Q: The target is the bacterial ribonuclease VapC: MILVDTSVLIDFFKGNTNEKVEKFEWILKNKIPFGITHLIYQEILQGAKDEKEFELLKEYLSIQPFYELTKGKESYEEAALLYFKCKKRGINLRSTVDVIIAQIAIENNLYLLHNDRDYSKIAEVENRLKEY

The starting binder is a nanobody: AVQLQASGGGFVQPGGSLRLSCAASGFTKNIVLSNWFRQAPGKEREFVSEIWRASGKTYYADSVKGRFTISRDNSKNTVYLQMNSLRAEDTATYYCAKIDLFAPGGGDYIYWGQGTQVTVSS

Predicted structure:
């Protein structure tokens, strides 16, 4: 199934045109199941311009499937190892959040739809991260 | 929570042109595509044209291909229908619709505008 990242959703909500938003439109048109994470939900809601927009986004996003880490503290250990593997290869990830989202995608066997170089860099190190 | 205002209708001679506009207000972030439909008296409402918001891909009914052009201006949340080479059979009330494939409840939701009359007569 497909996990849709903040980077794509923000572009979609802004009406920006790019290949990743076109893929998201295809997902919507064909009723292909997709989900988000609680972190993605938070990131989108934080970007609302006012309380009215916040409540509307909350209503629309809250009905989607939410994926999460499945192994308790072991999930965080694996995410830390992934970050460490990237660092050893000279890949300096900008955010711990990206690594957690990547770990969620791996653990739930999801294809990640994103528009953020950091995820592509993670996928170069970790072939279990599948990109959509 | 989306309101649509259609405008630009009128009277025109066969072979003439009109440009319709459909402006959206309210929460428009999850609108995926826009359509034009038309309905002549005593007939069912029929599809005219469609445009996708992000890709800009367009679709037309066979009866209007080559004569009508749909376009959009995402910065103004507005969709246009340029109607050229108008014929008597194009006489109808034209309706814009905007479609939310991301609606609460997981289903499609269609927002309809008020119609604008197009009359093609000599």
């Amino acid at each position: 199934m497909i996990l849709v990242d903040t980077s794509v959703l923000i572009d979609f909500f802004k009406g920006n045109t790019n290949e990743k938003v076109e893929k998201f439109e295809w997902i919507l048109k064909n009723k292909i199941p997709f989900g988000i994470t609680h972190l993605i939900y938070q990131e989108i809601l934080q970007g609302a311009k006012d309380e009215k927009e916040f409540e509307l986004l909350k209503e629309y996003l809250s009905i989607q499937p939410f994926y999460e880490l499945t192994k308790g503290k072991e999930s965080y250990e694996e995410a830390a190892l992934l970050y460490f593997k990237c660092k050893k290869r000279g890949i300096n990830l900008r955010s711990t959040v990206d690594v957690i989202i990547a770990q969620i995608a791996i653990e739930n066997n999801l294809y990640l739809l994103h528009n953020d170089r950091d995820y592509s860099k993670i996928a170069e190190v970790e072939n279990r991260l599948k990109e959509y | 929570a989306v309101q649509l205002q259609a405008s630009g209708g009128g009277f025109v001679q066969p072979g003439g042109s009109l440009r319709l506009s459909c402006a959206a207000s309210g929460f428009t972030k999850n609108i995926v595509l826009s359509n034009w439909f038309r309905q002549a008296p005593g007939k069912e409402r029929e599809f005219v044209s469609e445009i996708w918001r992000a890709s800009g891909k367009t679709y037309y009914a066979d009866s209007v291909k080559g004569r009508f052009t749909i376009s959009r201006d995402n910065s103004k949340n507005t969709v246009y229908l340029q109607m050229n080479s108008l014929r008597a059979e194009d006489t109808a009330t034209y309706y814009c619709a905007k479609i939310d494939l991301f609606a609460p409840g997981g289903g499609d939701y269609i927002y309809w505008g008020q119609g604008t009359q197009v009359t093609v007569s000599s």

Where do they meet?

A: On a mostly helical face of the target, where Phe12, Phe13, Leu28, Leu57 and Tyr60 form a hydrophobic patch bordered by Glu22, Glu25, Lys29 and Lys31. All structures and binding outcomes here are computed, not measured. Numbering runs sequentially along each chain, with no antibody scheme, and each step modifies the parent, the best design so far.

Q: What does V32T do in CDR1?

A: Binder Val32 rests against target Phe12 and Leu28. The mutation leaves the ranking about level and is not kept. Threonine only grazes those residues and Glu25, which suggests that valine's packing contributes little here.

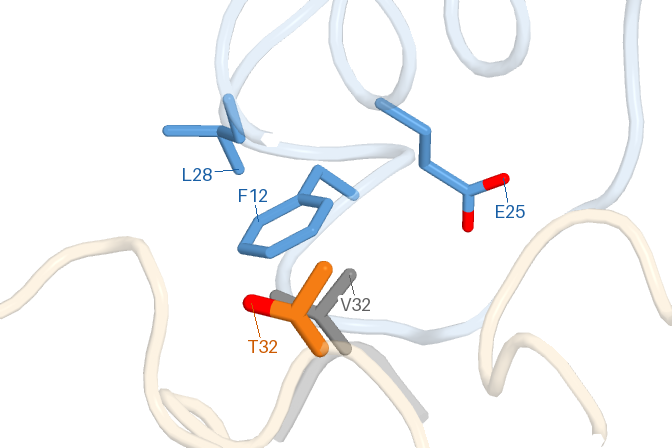
V32T beside target Phe12, Glu25 and Leu28, with the old side chain gray, the new one orange and target residues blue. Each close-up shows one of several predicted models, with close polar atoms joined by dashes; the discussion ignores those that don't recur across predictions.

Q: And W52L in CDR2?

A: Binder Trp52 lies against target Glu25 and Lys29. Leucine is predicted to strengthen binding and joins the parent. It keeps both contacts, while binder Arg53 gains packing with target Phe12 and a backbone hydrogen bond to Glu25. The smaller side chain may let the loop settle closer.

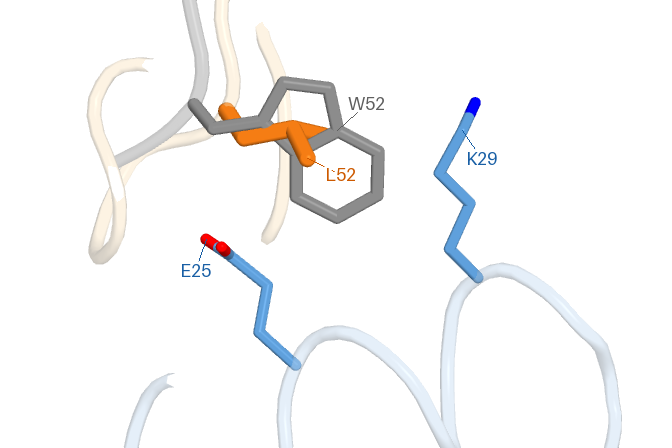
W52L with target Glu25 and Lys29.

Q: What about Y59T?

A: Tyr59, in the binder's CDR2, touches target Lys29. Predicted binding is essentially unchanged, so the parent stays. Threonine makes no lasting contact, and binder Arg53 stops packing against target Phe12; both contacts seem dispensable at this stage.

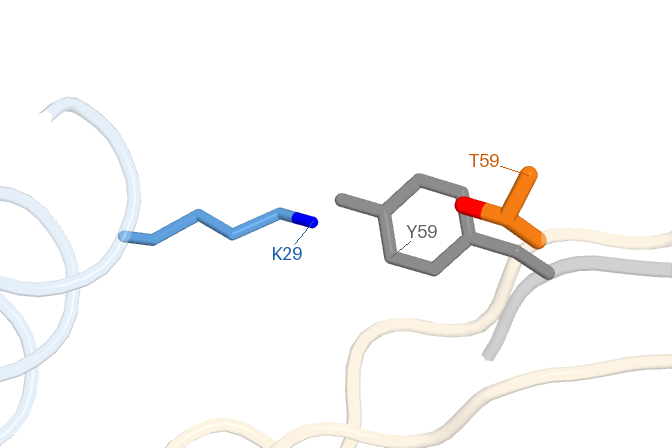
Y59T with target Lys29.

Q: How does K29T fare?

A: The binder's own Lys29, in CDR1, touches target Phe13 and forms a salt bridge with Glu53. Threonine ranks higher and is carried forward. It gives up the bridge, hydrogen-bonds to the backbone of target Phe13 and sits against Gly15, although binder Arg53 loses its hold on Phe12. A short polar side chain probably suits this stretch of backbone better than a long, flexible one.

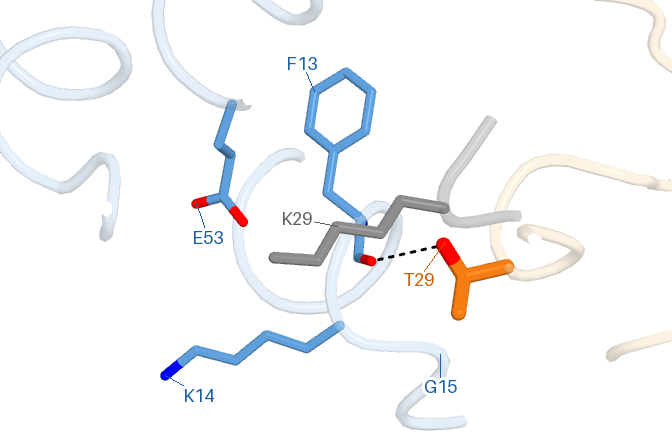
K29T with target Phe13, Lys14, Gly15 and Glu53.

Q: What happens with A54V?

A: Binder Ala54, in CDR2, touches target Glu22 and hydrogen-bonds through its backbone to Glu25. The predicted loss is large, and alanine stays. The variant cannot be placed reliably on the target, so crowding by the branched valine is only a possible explanation.

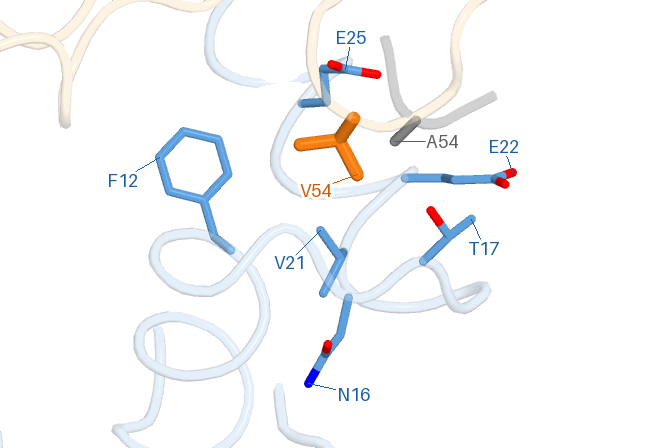
A54V with target Phe12, Thr17, Val21, Glu22 and Glu25.

Q: And I99E in CDR3?

A: Binder Ile99 has no consistent contact with the target. Even so, glutamate comes out far behind in the prediction and is dropped. It merely brushes target Lys31, and several contacts elsewhere disappear, including binder Thr29's hydrogen bond. Isoleucine may support the binding loops in a way a charged residue cannot.

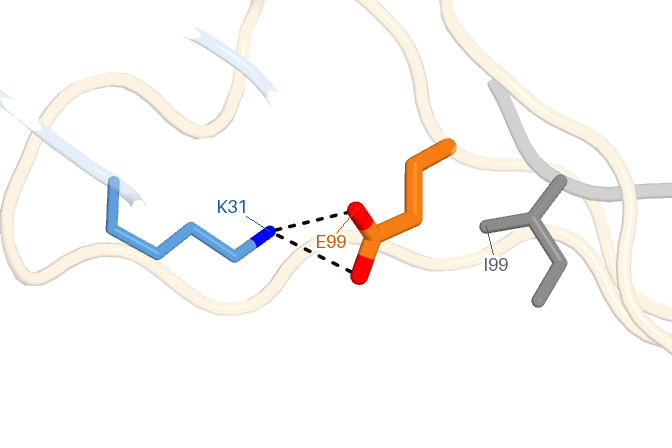
I99E with target Lys31.

Q: What about L52N, P104R and G105T together?

A: Binder Leu52 contacts target Glu25 and Lys29. In CDR3, Pro104 lies against target Glu59 and Tyr60, while Gly105 skims target Glu59 and Ile63. The combination ranks far lower and is discarded. No dependable binding arrangement emerges, and the loss cannot be assigned to any single mutation.

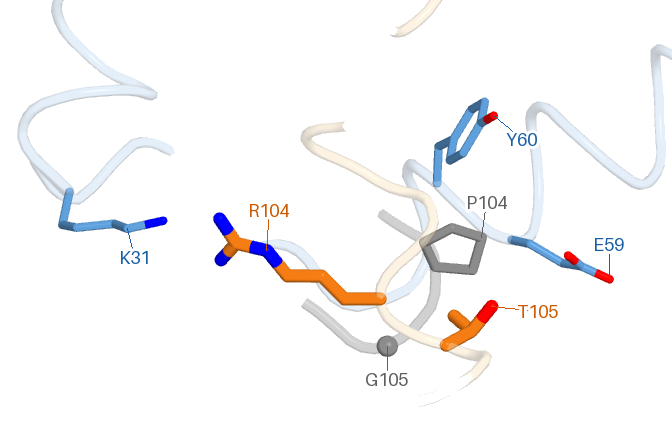
P104R and G105T, with the variant laid onto the parent's pose, near target Lys31, Glu59 and Tyr60.

Q: What does G106S do?

A: Binder Gly106 has only a glancing contact with target Ile63. Serine is predicted to weaken binding greatly, so glycine remains. The serine finds no stable partner, and binder Pro104 leaves target Glu59 and Tyr60, though binder Phe102 gains target Phe24. CDR3 may need a backbone shape that glycine adopts more easily.

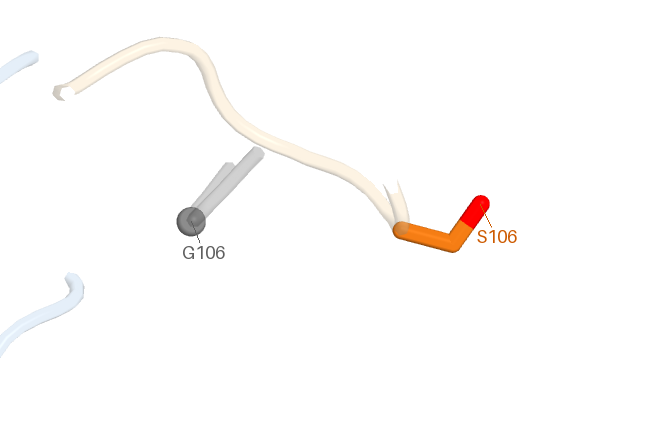
G106S, with the old binder laid onto the new pose and no target residue close enough to draw.

Q: How about a step combining N30W, S55Y and L101I?

A: Binder Asn30 touches and hydrogen-bonds to target Tyr60. Binder Ser55 touches target Glu22 and bonds to Glu25 through both backbone and side chain, and binder Leu101 meets target Leu28 and Lys29. This step brings a large predicted gain, and all three mutations enter the parent.

Trp30 spreads across target Phe12, Phe13, Leu56, Leu57 and Tyr60. Binder Tyr55 trades the side-chain bond for contact with target Trp26, while Ile101 keeps leucine's partners. Binder Asp100 now hydrogen-bonds to target Tyr60. Covering the hydrophobic patch is a plausible reason, but this step alone cannot apportion credit.

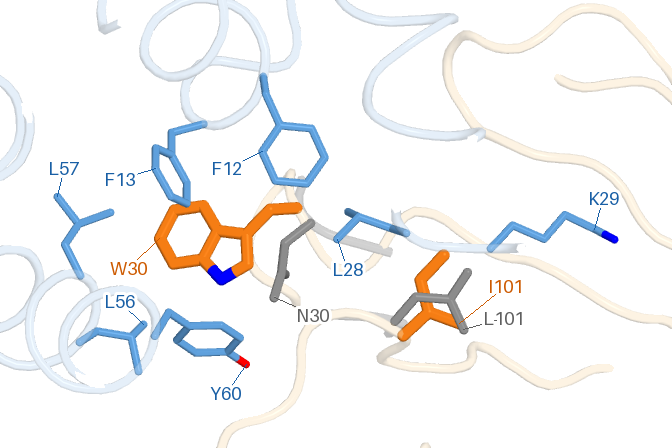
N30W and L101I with target Phe12, Phe13, Leu28, Lys29, Leu56, Leu57 and Tyr60.

Q: What does A54V do in this parent?

A: Binder Ala54 now nestles among target Thr17, Val21 and Glu22, its backbone still bonded to Glu25. Valine again ranks far lower and is rejected. It keeps that bond, but binder Arg53 loses target Gly15, and binder Tyr55 loses target Trp26. The extra bulk seems to displace its neighbours.

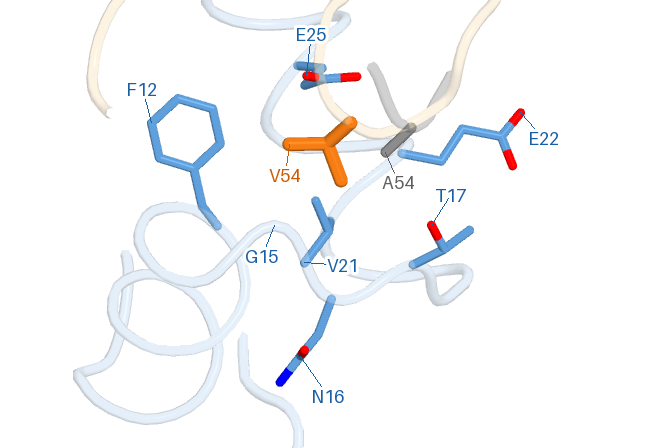
A54V with target Gly15, Thr17, Val21, Glu22 and Glu25.

Q: And the reversion Y55S?

A: Binder Tyr55 contacts target Glu22 and Trp26, with a backbone bond to Glu25. The prediction is roughly a tie, so tyrosine stays. Serine gives up Trp26 but restores the side-chain bond to Glu25. The earlier gain therefore probably owes little to S55Y.

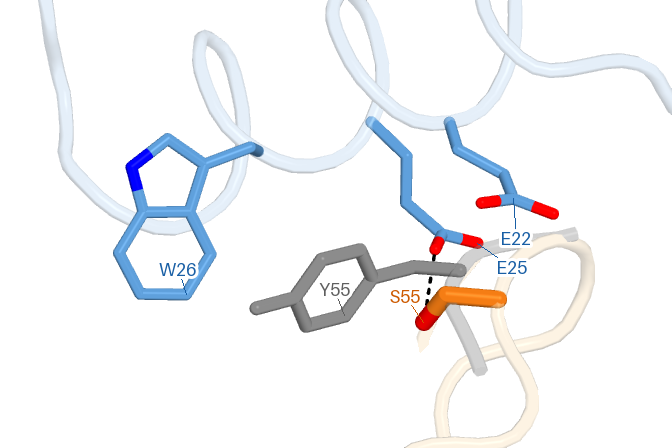
Y55S with target Glu22, Glu25 and Trp26.

Q: What comes of W30F?

A: Binder Trp30 covers target Phe12, Phe13, Leu56, Leu57 and Tyr60. Phenylalanine falls far behind in the prediction and is not adopted. It misses Phe12, and binder Thr29 and Arg53 lose their hydrogen bonds to target Phe13 and Gly15. The larger tryptophan ring may both fill the patch and position the surrounding loops.

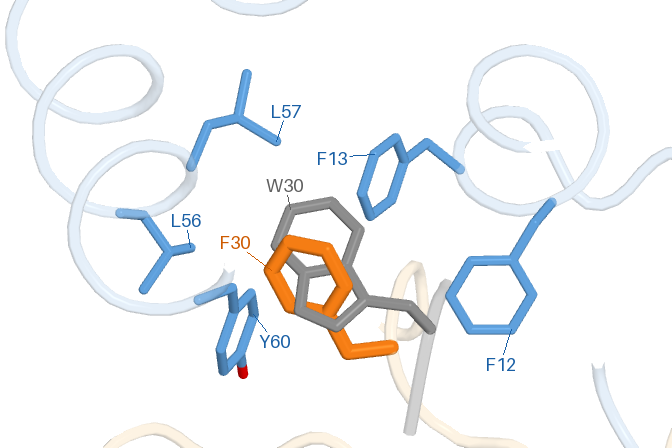
W30F with target Phe12, Phe13, Leu56, Leu57 and Tyr60.

Q: And Y59F?

A: Binder Tyr59 leans on target Lys29. Removing its hydroxyl is predicted to weaken binding, so the parent stands. Phenylalanine keeps Lys29 and adds target Trp26, but contacts rearrange elsewhere: binder Trp30 loses target Phe12, and Arg53's bond moves from target Gly15 to Phe12. The local contacts do not explain the loss.

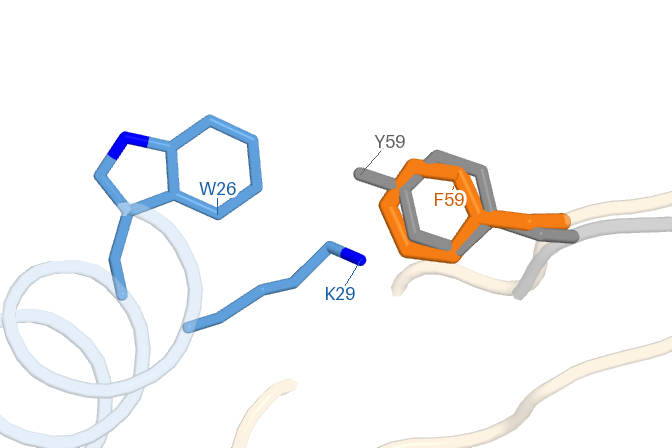
Y59F with target Trp26 and Lys29.

Q: How does T29N compare?

A: Binder Thr29 bonds to the backbone of target Phe13 and touches Gly15. The two designs rank about equally, and threonine is retained. Asparagine bonds to the backbone of target Lys14 instead, touching Lys14 and Gly15. Either short polar residue apparently serves.

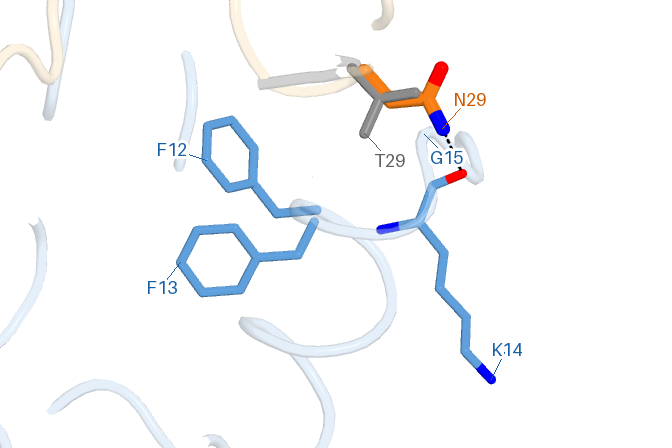
T29N with target Phe12, Phe13, Lys14 and Gly15.

Q: What about R53T?

A: Binder Arg53 lies against target Gly15 and hydrogen-bonds to its backbone. Threonine brings a large predicted loss and is set aside. The model finds no convincing placement for the variant; threonine may simply be too short to reach that loop.

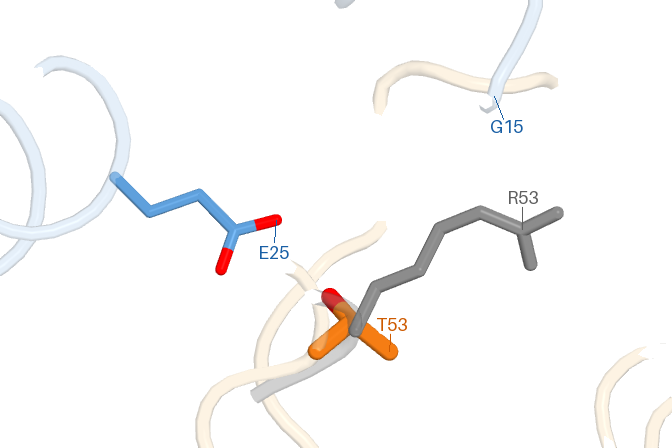
R53T, with the variant laid onto the parent's pose, near target Gly15 and Glu25.

Q: What if W30F, Y55S and I101G are combined?

A: Binder Trp30 covers the hydrophobic patch, Tyr55 meets target Glu22, Glu25 and Trp26, and binder Ile101 touches target Leu28 and Lys29. The trio ranks lower, leaving the parent in place. The binder shifts: Phe30 lacks target Phe12 and Leu56, Ser55 adds a bond to target Glu25, and Gly101 hardly reaches target Leu28. Reduced hydrophobic packing may be responsible, though the contacts do not explain why the loss is milder than with W30F alone.

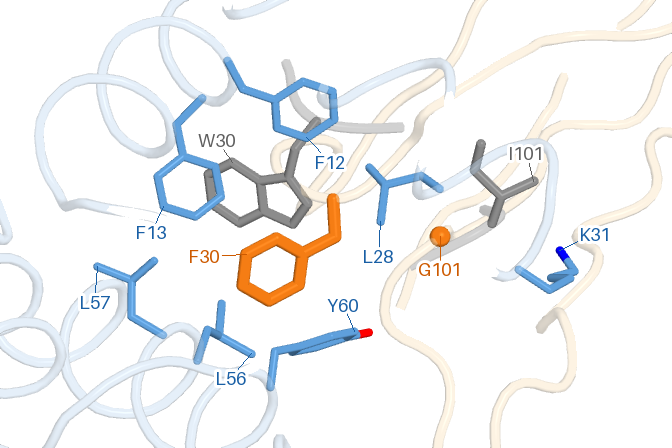
W30F and I101G with target Phe12, Phe13, Leu28, Lys31, Leu56, Leu57 and Tyr60.

Q: What does Y55F do?

A: Binder Tyr55 sits against target Glu22 and Trp26, its backbone bonded to Glu25. Phenylalanine is predicted to weaken binding sharply and is not kept. It lies against target Asn18, Glu19 and Glu22, losing Trp26 and the backbone bond. Since serine is tolerated, a hydroxyl may help keep this position seated beside the acidic residues.

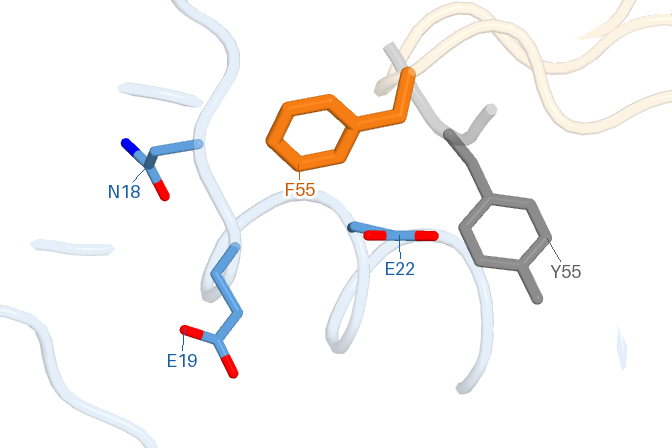
Y55F, with the old binder laid onto the new pose, near target Asn18, Glu19 and Glu22.

Q: And W30I?

A: Binder Trp30 spans the patch from target Phe12 and Phe13 to Leu56, Leu57 and Tyr60. Isoleucine comes out behind in the prediction, so tryptophan remains. It reaches the aromatic residues but neither leucine, suggesting that size matters here as well as hydrophobicity.

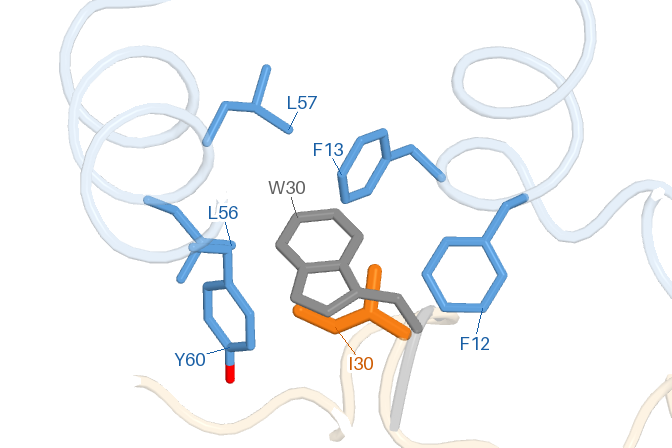
W30I with target Phe12, Phe13, Leu56, Leu57 and Tyr60.

Q: Which design is best overall?

A: The one carrying K29T, N30W, W52L, S55Y and L101I. It ranks far higher than the start, and its interface is predicted with confidence.

Its sequence is: AVQLQASGGGFVQPGGSLRLSCAASGFTTWIVLSNWFRQAPGKEREFVSEILRAYGKTYYADSVKGRFTISRDNSKNTVYLQMNSLRAEDTATYYCAKIDIFAPGGGDYIYWGQGTQVTVSS

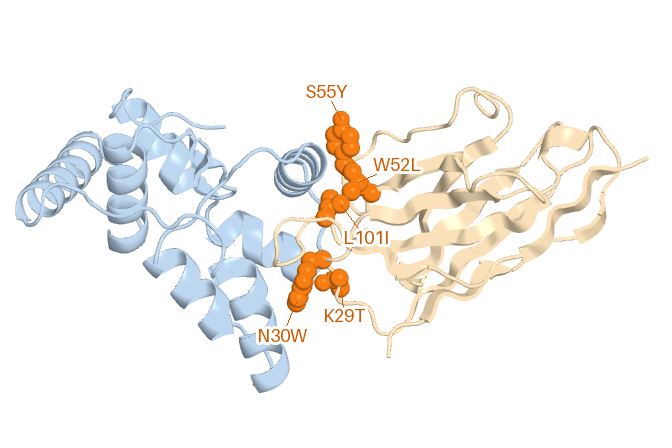
The final complex, with the target pale blue, the binder pale orange and side chains that differ from the start as orange spheres.

Q: What does this target want from a binder?

A: The predictions favor broad coverage of its hydrophobic patch, with tryptophan at binder position 30 alongside Phe102 and Ile101, although those two are never changed alone. Around that core they favor a short polar residue at 29 and arginine at 53 to engage the target's backbone, leucine over tryptophan at 52, little alanine at 54, and tyrosine or serine at 55. In the model, binder Glu50 and Asp108 also pair with target Lys29 and Lys31, and binder Asp100 bonds to target Tyr60.

They disfavor shrinking binder positions 30 or 53, valine at 54, and phenylalanine at 55 or 59. They also favor keeping Ile99 and Gly106, which scarcely meet the target but may hold CDR3 in shape.